# Reading a nanobody interface on an Xcc1710-like domain

An arginine on a helix of the target, an Xcc1710-like domain-containing protein, gave this site its character: it offered both a charged tip for pairing and a long stem for aromatic rings to lie against. The binder was a nanobody of 119 residues. All structures and binding changes described here were computed, not observed in an experiment.

Target sequence: MELVKEKTDVNIINAWENRRILVNEKWYTSNFIISKEKIIPNWSCATIEEICIENLSLMADQNPEIILIGTGKDQILINPEIARFFNQKKIGIEIMNTPSACRTYNLLAHELRKVVAGIII

Starting nanobody: EVQLQESGGGLVQAGGSLRLSCAASGRTSSIKMMGWFRQAPGKEREFVAEINLSLGITYYADSVKGRFTISRDNAKNTVYLQMNSLKPEDTAVYYCAALVLGRGIQEYWGQGTQVTVSS

Folding the sequences together gives this model.
């Protein structure tokens, strides 16, 4: 008897294209937050310049080890104030372009790490 | 704790091929992903290809899909970038990178190897 081929128990990013990202057979066309257990659609952060502590609280409230931020196609710029805020909470923060964030999120999810990613399309 | 050494760069005519190698040493069992980035003069470093060492899943930049192939030799802690159908636009310093997971994410980079594609 072959074992049942279920979808993964965790959310995985299956593809990323211009202006849309495939997660678990559903395409997302707006910014979103993803973790292994849930997806929060319509994340209000539209650009890296709009990132503030309030925008990030949805991710930090999940008590992750690591927060990833995918910044779209733009140059990766780290705001030291944001990094300091999360370091004080013992949460690692990594900011990178969105394709890199997708690959890194999948790696962390496969390694059973507690990761939450905010994705700007 | 991880050292990366690239080799295989050089001068090649357009349409030609090169194979880059990146050998990892040190605490290599902690490396989870390895890949290649490149930087042309006056441009920012850009992603080329990456491989998840546990699962074998590969990723490619759109500009190289179908022409470049990343592969690995786990017994030698080495990844390769086979570059076919090279174009002058592929001219760059190619850097090997490794991603290690500890408490956070640590990146290690090689010194780079020059690839020059003449028209």
């Amino acid at each position: 008897m072959e074992l049942v081929k279920e979808k993964t128990d965790v959310n995985i990013i299956n593809a990323w294209e211009n202006r849309r990202i495939l997660v678990n057979e559903k395409w997302y066309t707006s910014n979103f937050i993803i973790s292994k257990e849930k997806i929060i659609p319509n994340w209000s952060c539209a650009t890296i310049e709009e990132i503030c502590i309030e925008n990030l609280s949805l991710m930090a409230d999940q008590n992750p080890e690591i927060i990833l931020i995918g910044t779209g196609k733009d140059q990766i710029l780290i705001n030291p104030e944001i990094a300091r805020f999360f370091n004080q909470k013992k949460i690692g923060i990594e900011i990178m372009n969105t394709p890199s964030a997708c690959r890194t999120y999948n790696l962390l999810a496969h390694e059973l790490r507690k990761v939450v990613a905010g994705i700007i399309i | 704790e991880v050292q990366l050494q690239e080799s295989g760069g050089g001068l090649v005519q357009a349409g030609g091929s090169l194979r880059l190698s990146c050998a990892a040493s040190g605490r290599t069992s902690s490396i989870k992903m390895m890949g290649w980035f490149r930087q042309a003069p006056g441009k920012e470093r850009e992603f080329v290809a990456e491989i998840n060492l546990s699962l074998g899943i590969t990723y490619y930049a759109d500009s190289v899909k179908g022409r470049f192939t990343i592969s690995r030799d786990n017994a030698k802690n080495t990844v390769y970038l086979q570059m076919n159908s090279l174009k002058p636009e592929d001219t760059a310093v190619y850097y090997c990178a490794a991603l290690v997971l500890g408490r956070g994410i640590q990146e290690y980079w090689g010194q780079g190897t020059q690839v020059t594609v003449s028209s």

Numbering runs sequentially along each chain and follows no antibody scheme. In the starting model, that arginine, target R103, formed a salt bridge with binder E50 and lay against binder F47 and Y59. Binder K32, M33, L99 and L101 gathered around target L107, and K32 also paired with target E111. Each round altered the best design so far, called the parent.

## Round 1

Given G102→D and I105→Y, predicted binding dropped sharply. In the parent's CDR3, the G102 backbone hydrogen-bonded to target R113, and I105 rested against target E94. The variant could not be placed reliably. Lost glycine flexibility or added aromatic bulk may have been responsible, but the pair did not separate these effects.

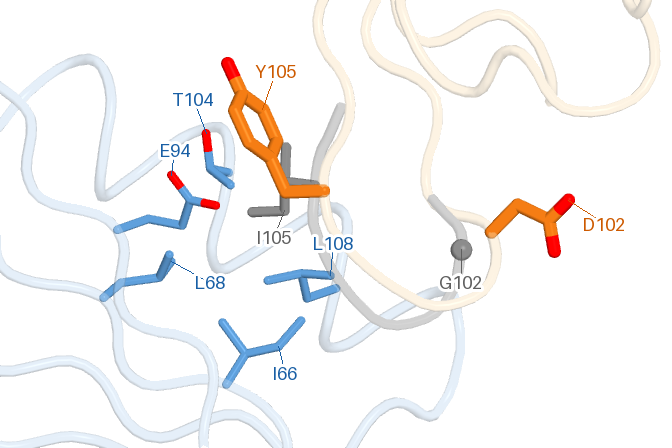
G102→D and I105→Y laid onto the parent's pose near target I66, E94 and L108, with old side chains gray, new ones orange and target residues blue. Throughout, dashed lines are the polar contacts of just the one model drawn; the description keeps to bonds found in a majority of the models.

## Round 2

In terms of modelled binding, Y59→L with L101→F was a long step backward. Y59 in CDR2 had lain against target W16 and R103, and L101 in CDR3 against target L107, L108 and E111. Two packing sites were reshaped at once, and no dependable pose emerged to show which mattered more.

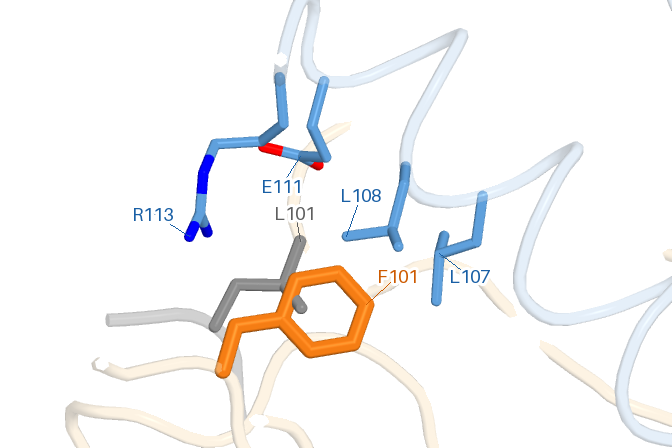
L101→F beside target L107, L108, E111 and R113.

## Round 3

Introducing Y59→H and I105→L greatly lowered predicted binding. Histidine is smaller and more polar than tyrosine, and may have covered target W16 and R103 less well. Leucine also altered the branching next to target E94. With the pose uncertain, neither change could be blamed alone.

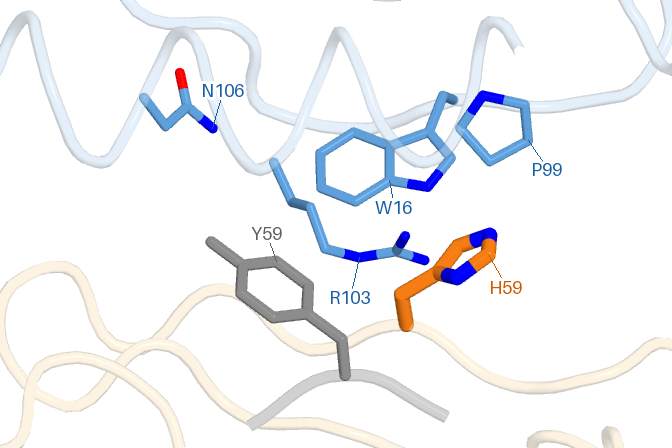
Y59→H with target W16, P99, R103 and N106.

## Round 4

The bottom line on G104→Q was poorer computed binding. This CDR3 glycine had grazed target I66, whereas glutamine only brushed target E94. Next door, binder R103 lost its backbone hydrogen bond to target R113, suggesting that the new side chain disturbed the loop and offered little in return.

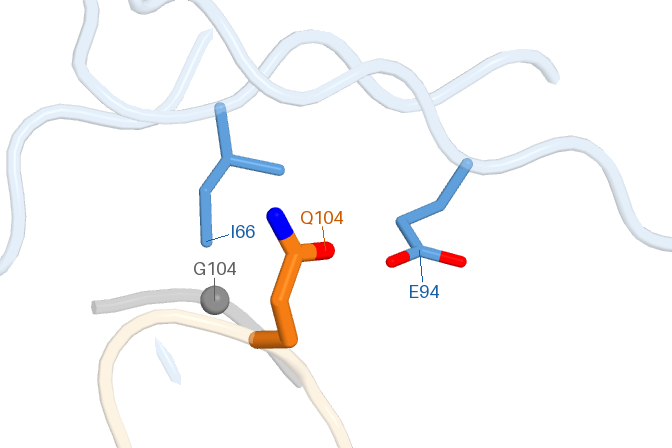
G104→Q near target I66 and E94.

## Round 5

With L101→A, expected binding fell steeply, and the model found no convincing placement. Alanine lacks the reach that let leucine meet target L107, L108 and E111. Because this change came alone, it pointed to hydrophobic packing at binder position 101 as a support for the interface.

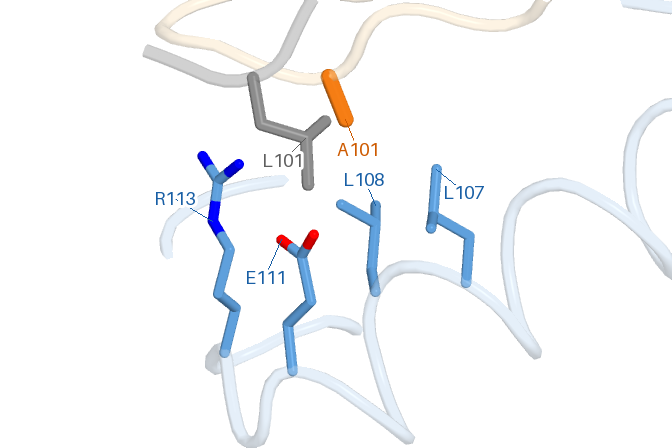
L101→A facing target L107, L108, E111 and R113.

## Round 6

For predicted binding, S54→D was an improvement over the parent. The CDR2 serine had made only glancing contact with target E111, and aspartate put a negative charge close to that glutamate. Like charges normally repel, so the contacts did not explain the gain. D54 was carried forward.

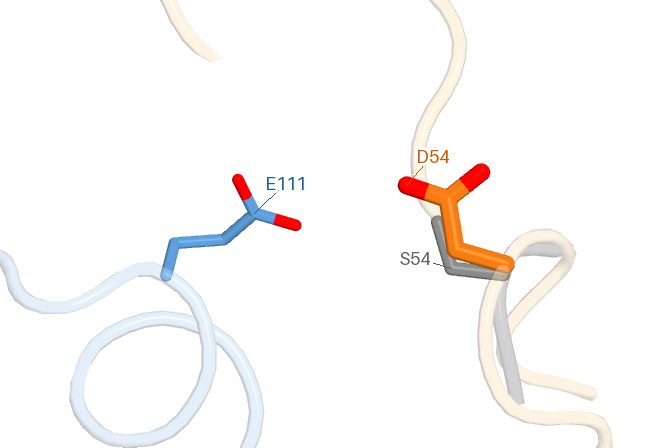
S54→D next to target E111.

## Round 7

Introducing Y59→R and L101→V cut modelled binding severely and left no trustworthy pose. In this parent, Y59 hydrogen-bonded to target N106 besides lying against target W16 and R103. An arginine there may have been repelled by the target's arginine, while valine may have fallen short of target L107, L108 and E111. Either could have accounted for the loss.

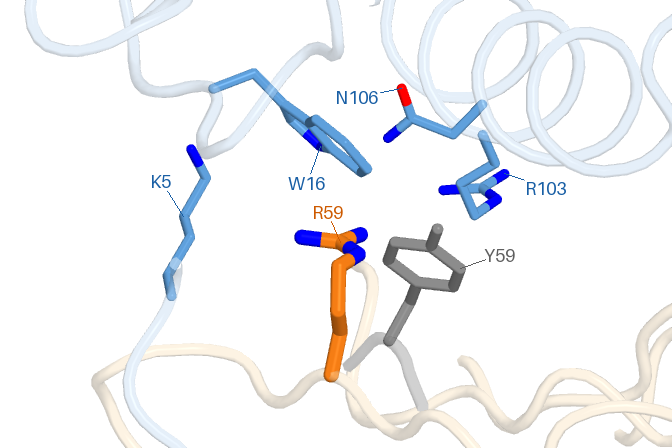
Y59→R among target K5, W16, R103 and N106.

## Round 8

The verdict on N52→F with L99→I was improved predicted binding. In CDR2, asparagine had scarcely reached target L107, but phenylalanine spread across target N106, L107 and H110. In CDR3, L99 had only skimmed target T104 and L107 in this parent, whereas isoleucine settled against L107. Binder K32 gave up its own packing on that leucine.

Broader nonpolar coverage of the helix plausibly outweighed this loss, though the credit could not be divided. Both changes joined D54 in the parent.

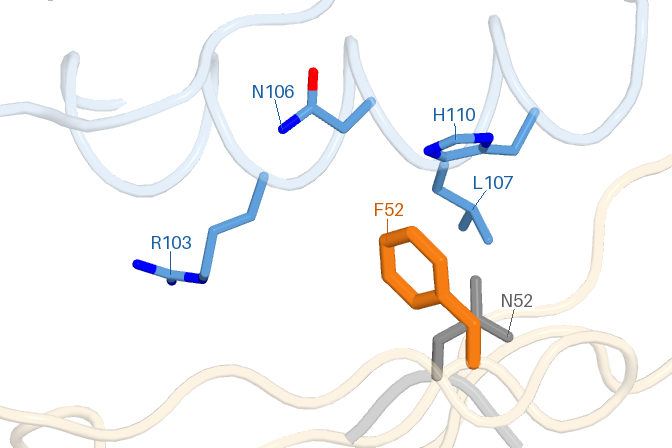
N52→F with target R103, N106, L107 and H110.

## Round 9

Given M33→D, computed binding plunged, and the binder's position became uncertain. The CDR1 methionine had pressed against target L107. Aspartate probably suited that surface poorly, since a carboxylate is costly to strip of water and a leucine side chain offers it no compensation.

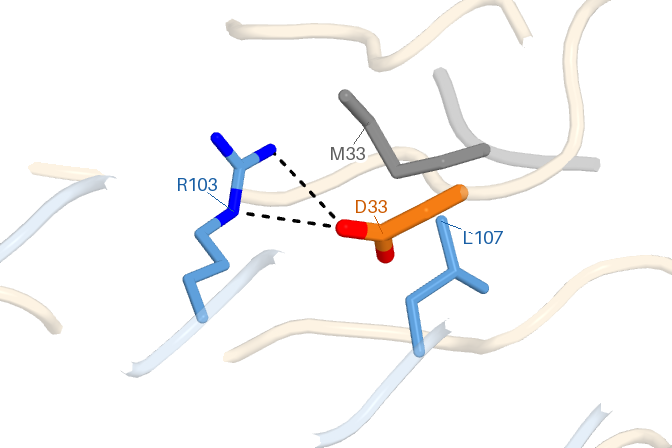
M33→D near target R103 and L107.

## Round 10

In predicted binding, the binder change R103→E was a major setback. This CDR3 arginine had touched target I66 and R113 only lightly, yet reversing its charge left no reliable pose. Such faint contacts did not account for so large a loss.

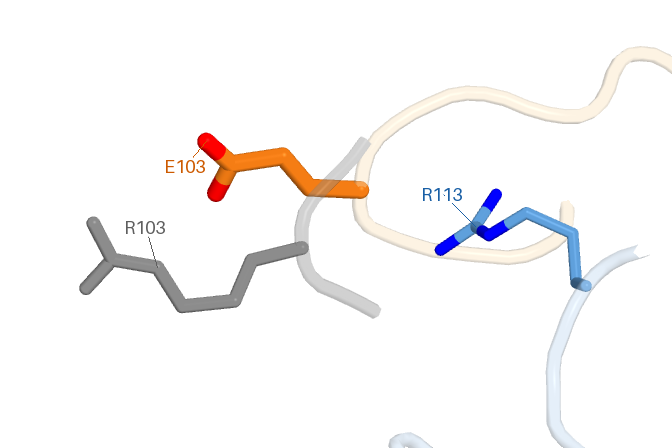
Binder R103→E beside target R113.

## Round 11

Introducing G104→D lowered expected binding by a wide margin, with no credible placement. Glycine had sat just within reach of target I66 and E94. Repulsion from E94 may have contributed, but neutral glutamine had also hurt here, so a need for glycine's small size or flexibility fitted both results better.

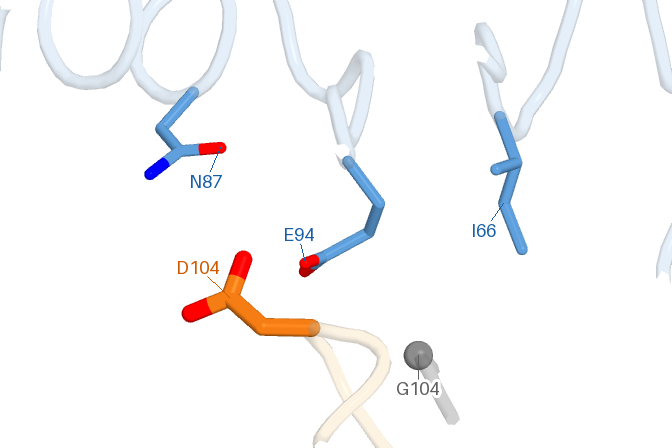
G104→D with target I66, N87 and E94.

## Round 12

The bottom line on E50→Y with F52→Y was much poorer modelled binding. The first change removed the acid that paired with target R103. The second added a hydroxyl to the ring covering target N106, L107 and H110. The lost salt bridge was a reasonable suspect, but it was not tested alone and the pose was unresolved.

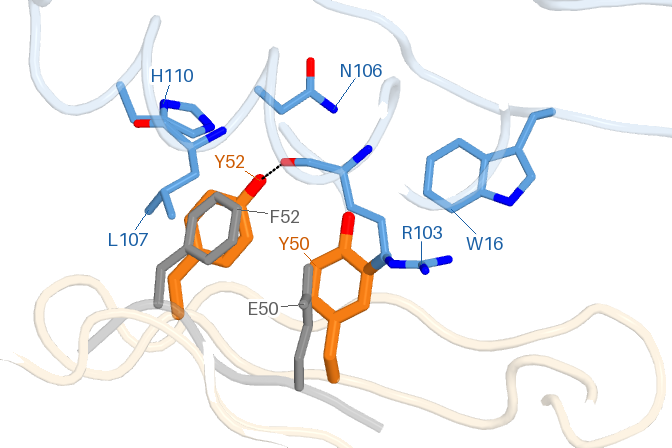
E50→Y and F52→Y near target W16, R103, N106, L107 and H110.

## Round 13

With I105→T, predicted binding dropped heavily and no firm pose remained. Threonine keeps isoleucine's branching but is shorter and polar. Although I105 had leaned on an acidic residue, target E94, the result suggested that its nonpolar bulk was what counted.

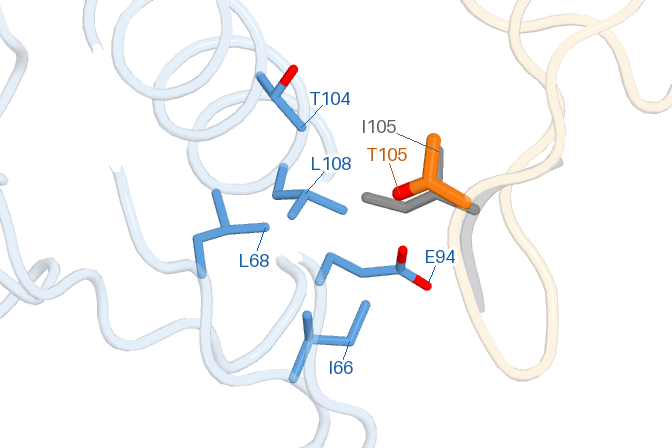
I105→T laid onto the parent's pose near target I66, L68, E94, T104 and L108.

## Round 14

In terms of computed binding, I105→L with E107→R was a step forward. Binder position 105 traded its contact with target E94 for packing against target L108, a more natural partner for a hydrocarbon side chain. Binder E107, also in CDR3, had held no lasting contact, and its replacement just reached target T104. Meanwhile, binder L101 stopped packing against target L107.

The leucine pairing, the charge reversal or both may have helped, and both changes were kept. Leucine had also been part of the losing pair in round 3, a reminder that a failed pair does not rule out each member.

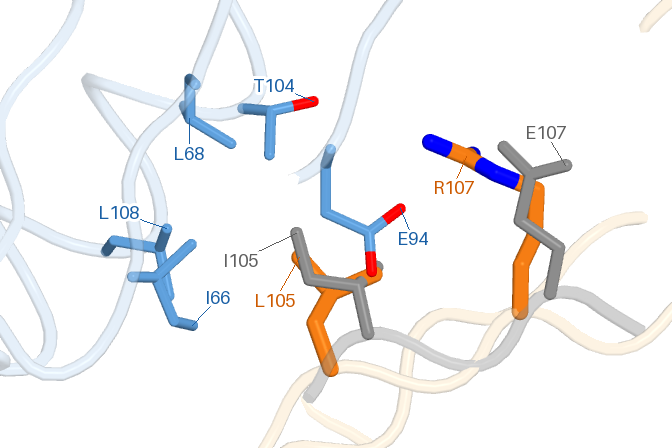
Binder I105→L and E107→R with target I66, L68, E94, T104 and L108.

## Round 15

Introducing Y59→D sharply reduced predicted binding, and the variant could not be positioned with confidence. Aspartate might seem a good partner for target R103, but it removed the ring that lay against target W16 and R103, along with tyrosine's reach to hydrogen-bond with target N106. This solo change fitted the paired losses involving leucine, histidine and arginine: the site appeared to prefer tyrosine.

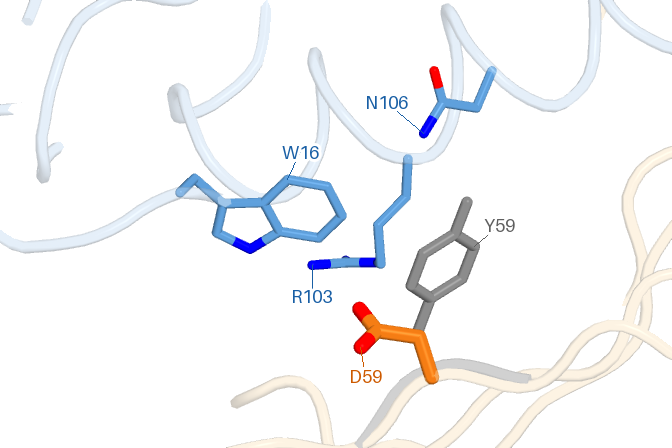
Y59→D laid onto the parent's pose beside target W16, R103 and N106.

## Round 16

Given L55→E, modelled binding fell far below the parent's. The CDR2 leucine had rested on target H110, whereas glutamate formed a salt bridge with target R103 in a shifted pose. Binder R45, F47 and E50 found target L77, Q75 and S100, respectively, while binder K32, M33 and F47 lost their packing on target E111, L107 and R103. The new contacts apparently could not repay the lost grip on the helix.

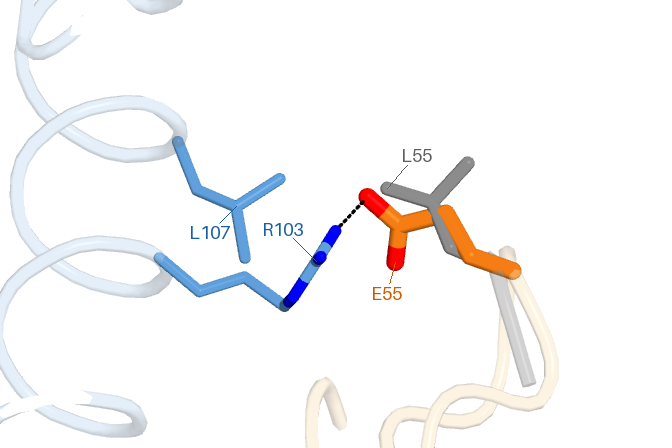
L55→E near target R103 and L107, with the parent laid onto the new pose.

## Round 17

For predicted binding, binder R103→E, tried again on the current parent, was neither a clear gain nor a clear loss. Arginine had grazed target E65 and R113, and glutamate still grazed R113. The parent was retained.

The same change had been very costly in round 10, before L105 and R107 arrived. Perhaps binder R107 offset the lost positive charge, or L105 steadied the loop. Either way, the effect of a change depended on its parent.

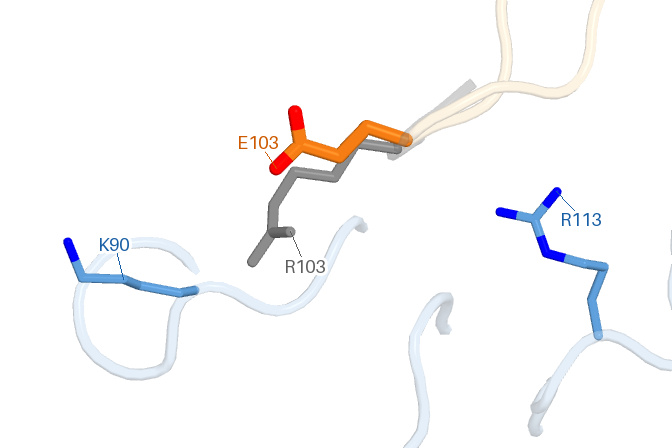
Binder R103→E with target K90 and R113.

## The resulting design

The best design came from round 14 and carried N52→F, S54→D, L99→I, I105→L and E107→R. It was predicted to bind far better than the starting nanobody, and its interface was modelled with confidence.

Final sequence: EVQLQESGGGLVQAGGSLRLSCAASGRTSSIKMMGWFRQAPGKEREFVAEIFLDLGITYYADSVKGRFTISRDNAKNTVYLQMNSLKPEDTAVYYCAAIVLGRGLQRYWGQGTQVTVSS

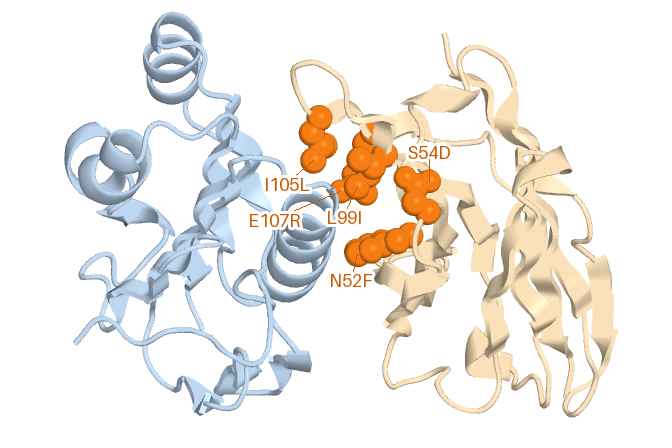
The final complex, with the target pale blue, the binder pale orange and the side chains that differ from the start as orange spheres.

## What this target wants

The predictions favored nonpolar coverage of the target helix. Binder M33, F52 and I99 covered target L107, binder L101 and L105 met target L108, and binder F52, L55 and I57 lay against target H110. Single changes supported sizeable hydrophobic side chains at binder positions 33, 55, 101 and 105, while the evidence favoring F52, I99, L105 and R107 came from pairs.

Around target R103, the favored arrangement kept an acid at binder position 50, an aromatic ring at 47 and tyrosine at 59, which also reached target W16 and N106. Binder K32 paired with target E111, and the backbone of binder G102 bonded to target R113. Aspartate was favored at binder position 54 for no evident structural reason.

The predictions argued against shrinking binder L101 to alanine, making position 105 polar, or giving G104 a side chain. Above all, they favored keeping acids out of binder positions 33, 55 and 59, even when a salt bridge to the target's arginine was on offer.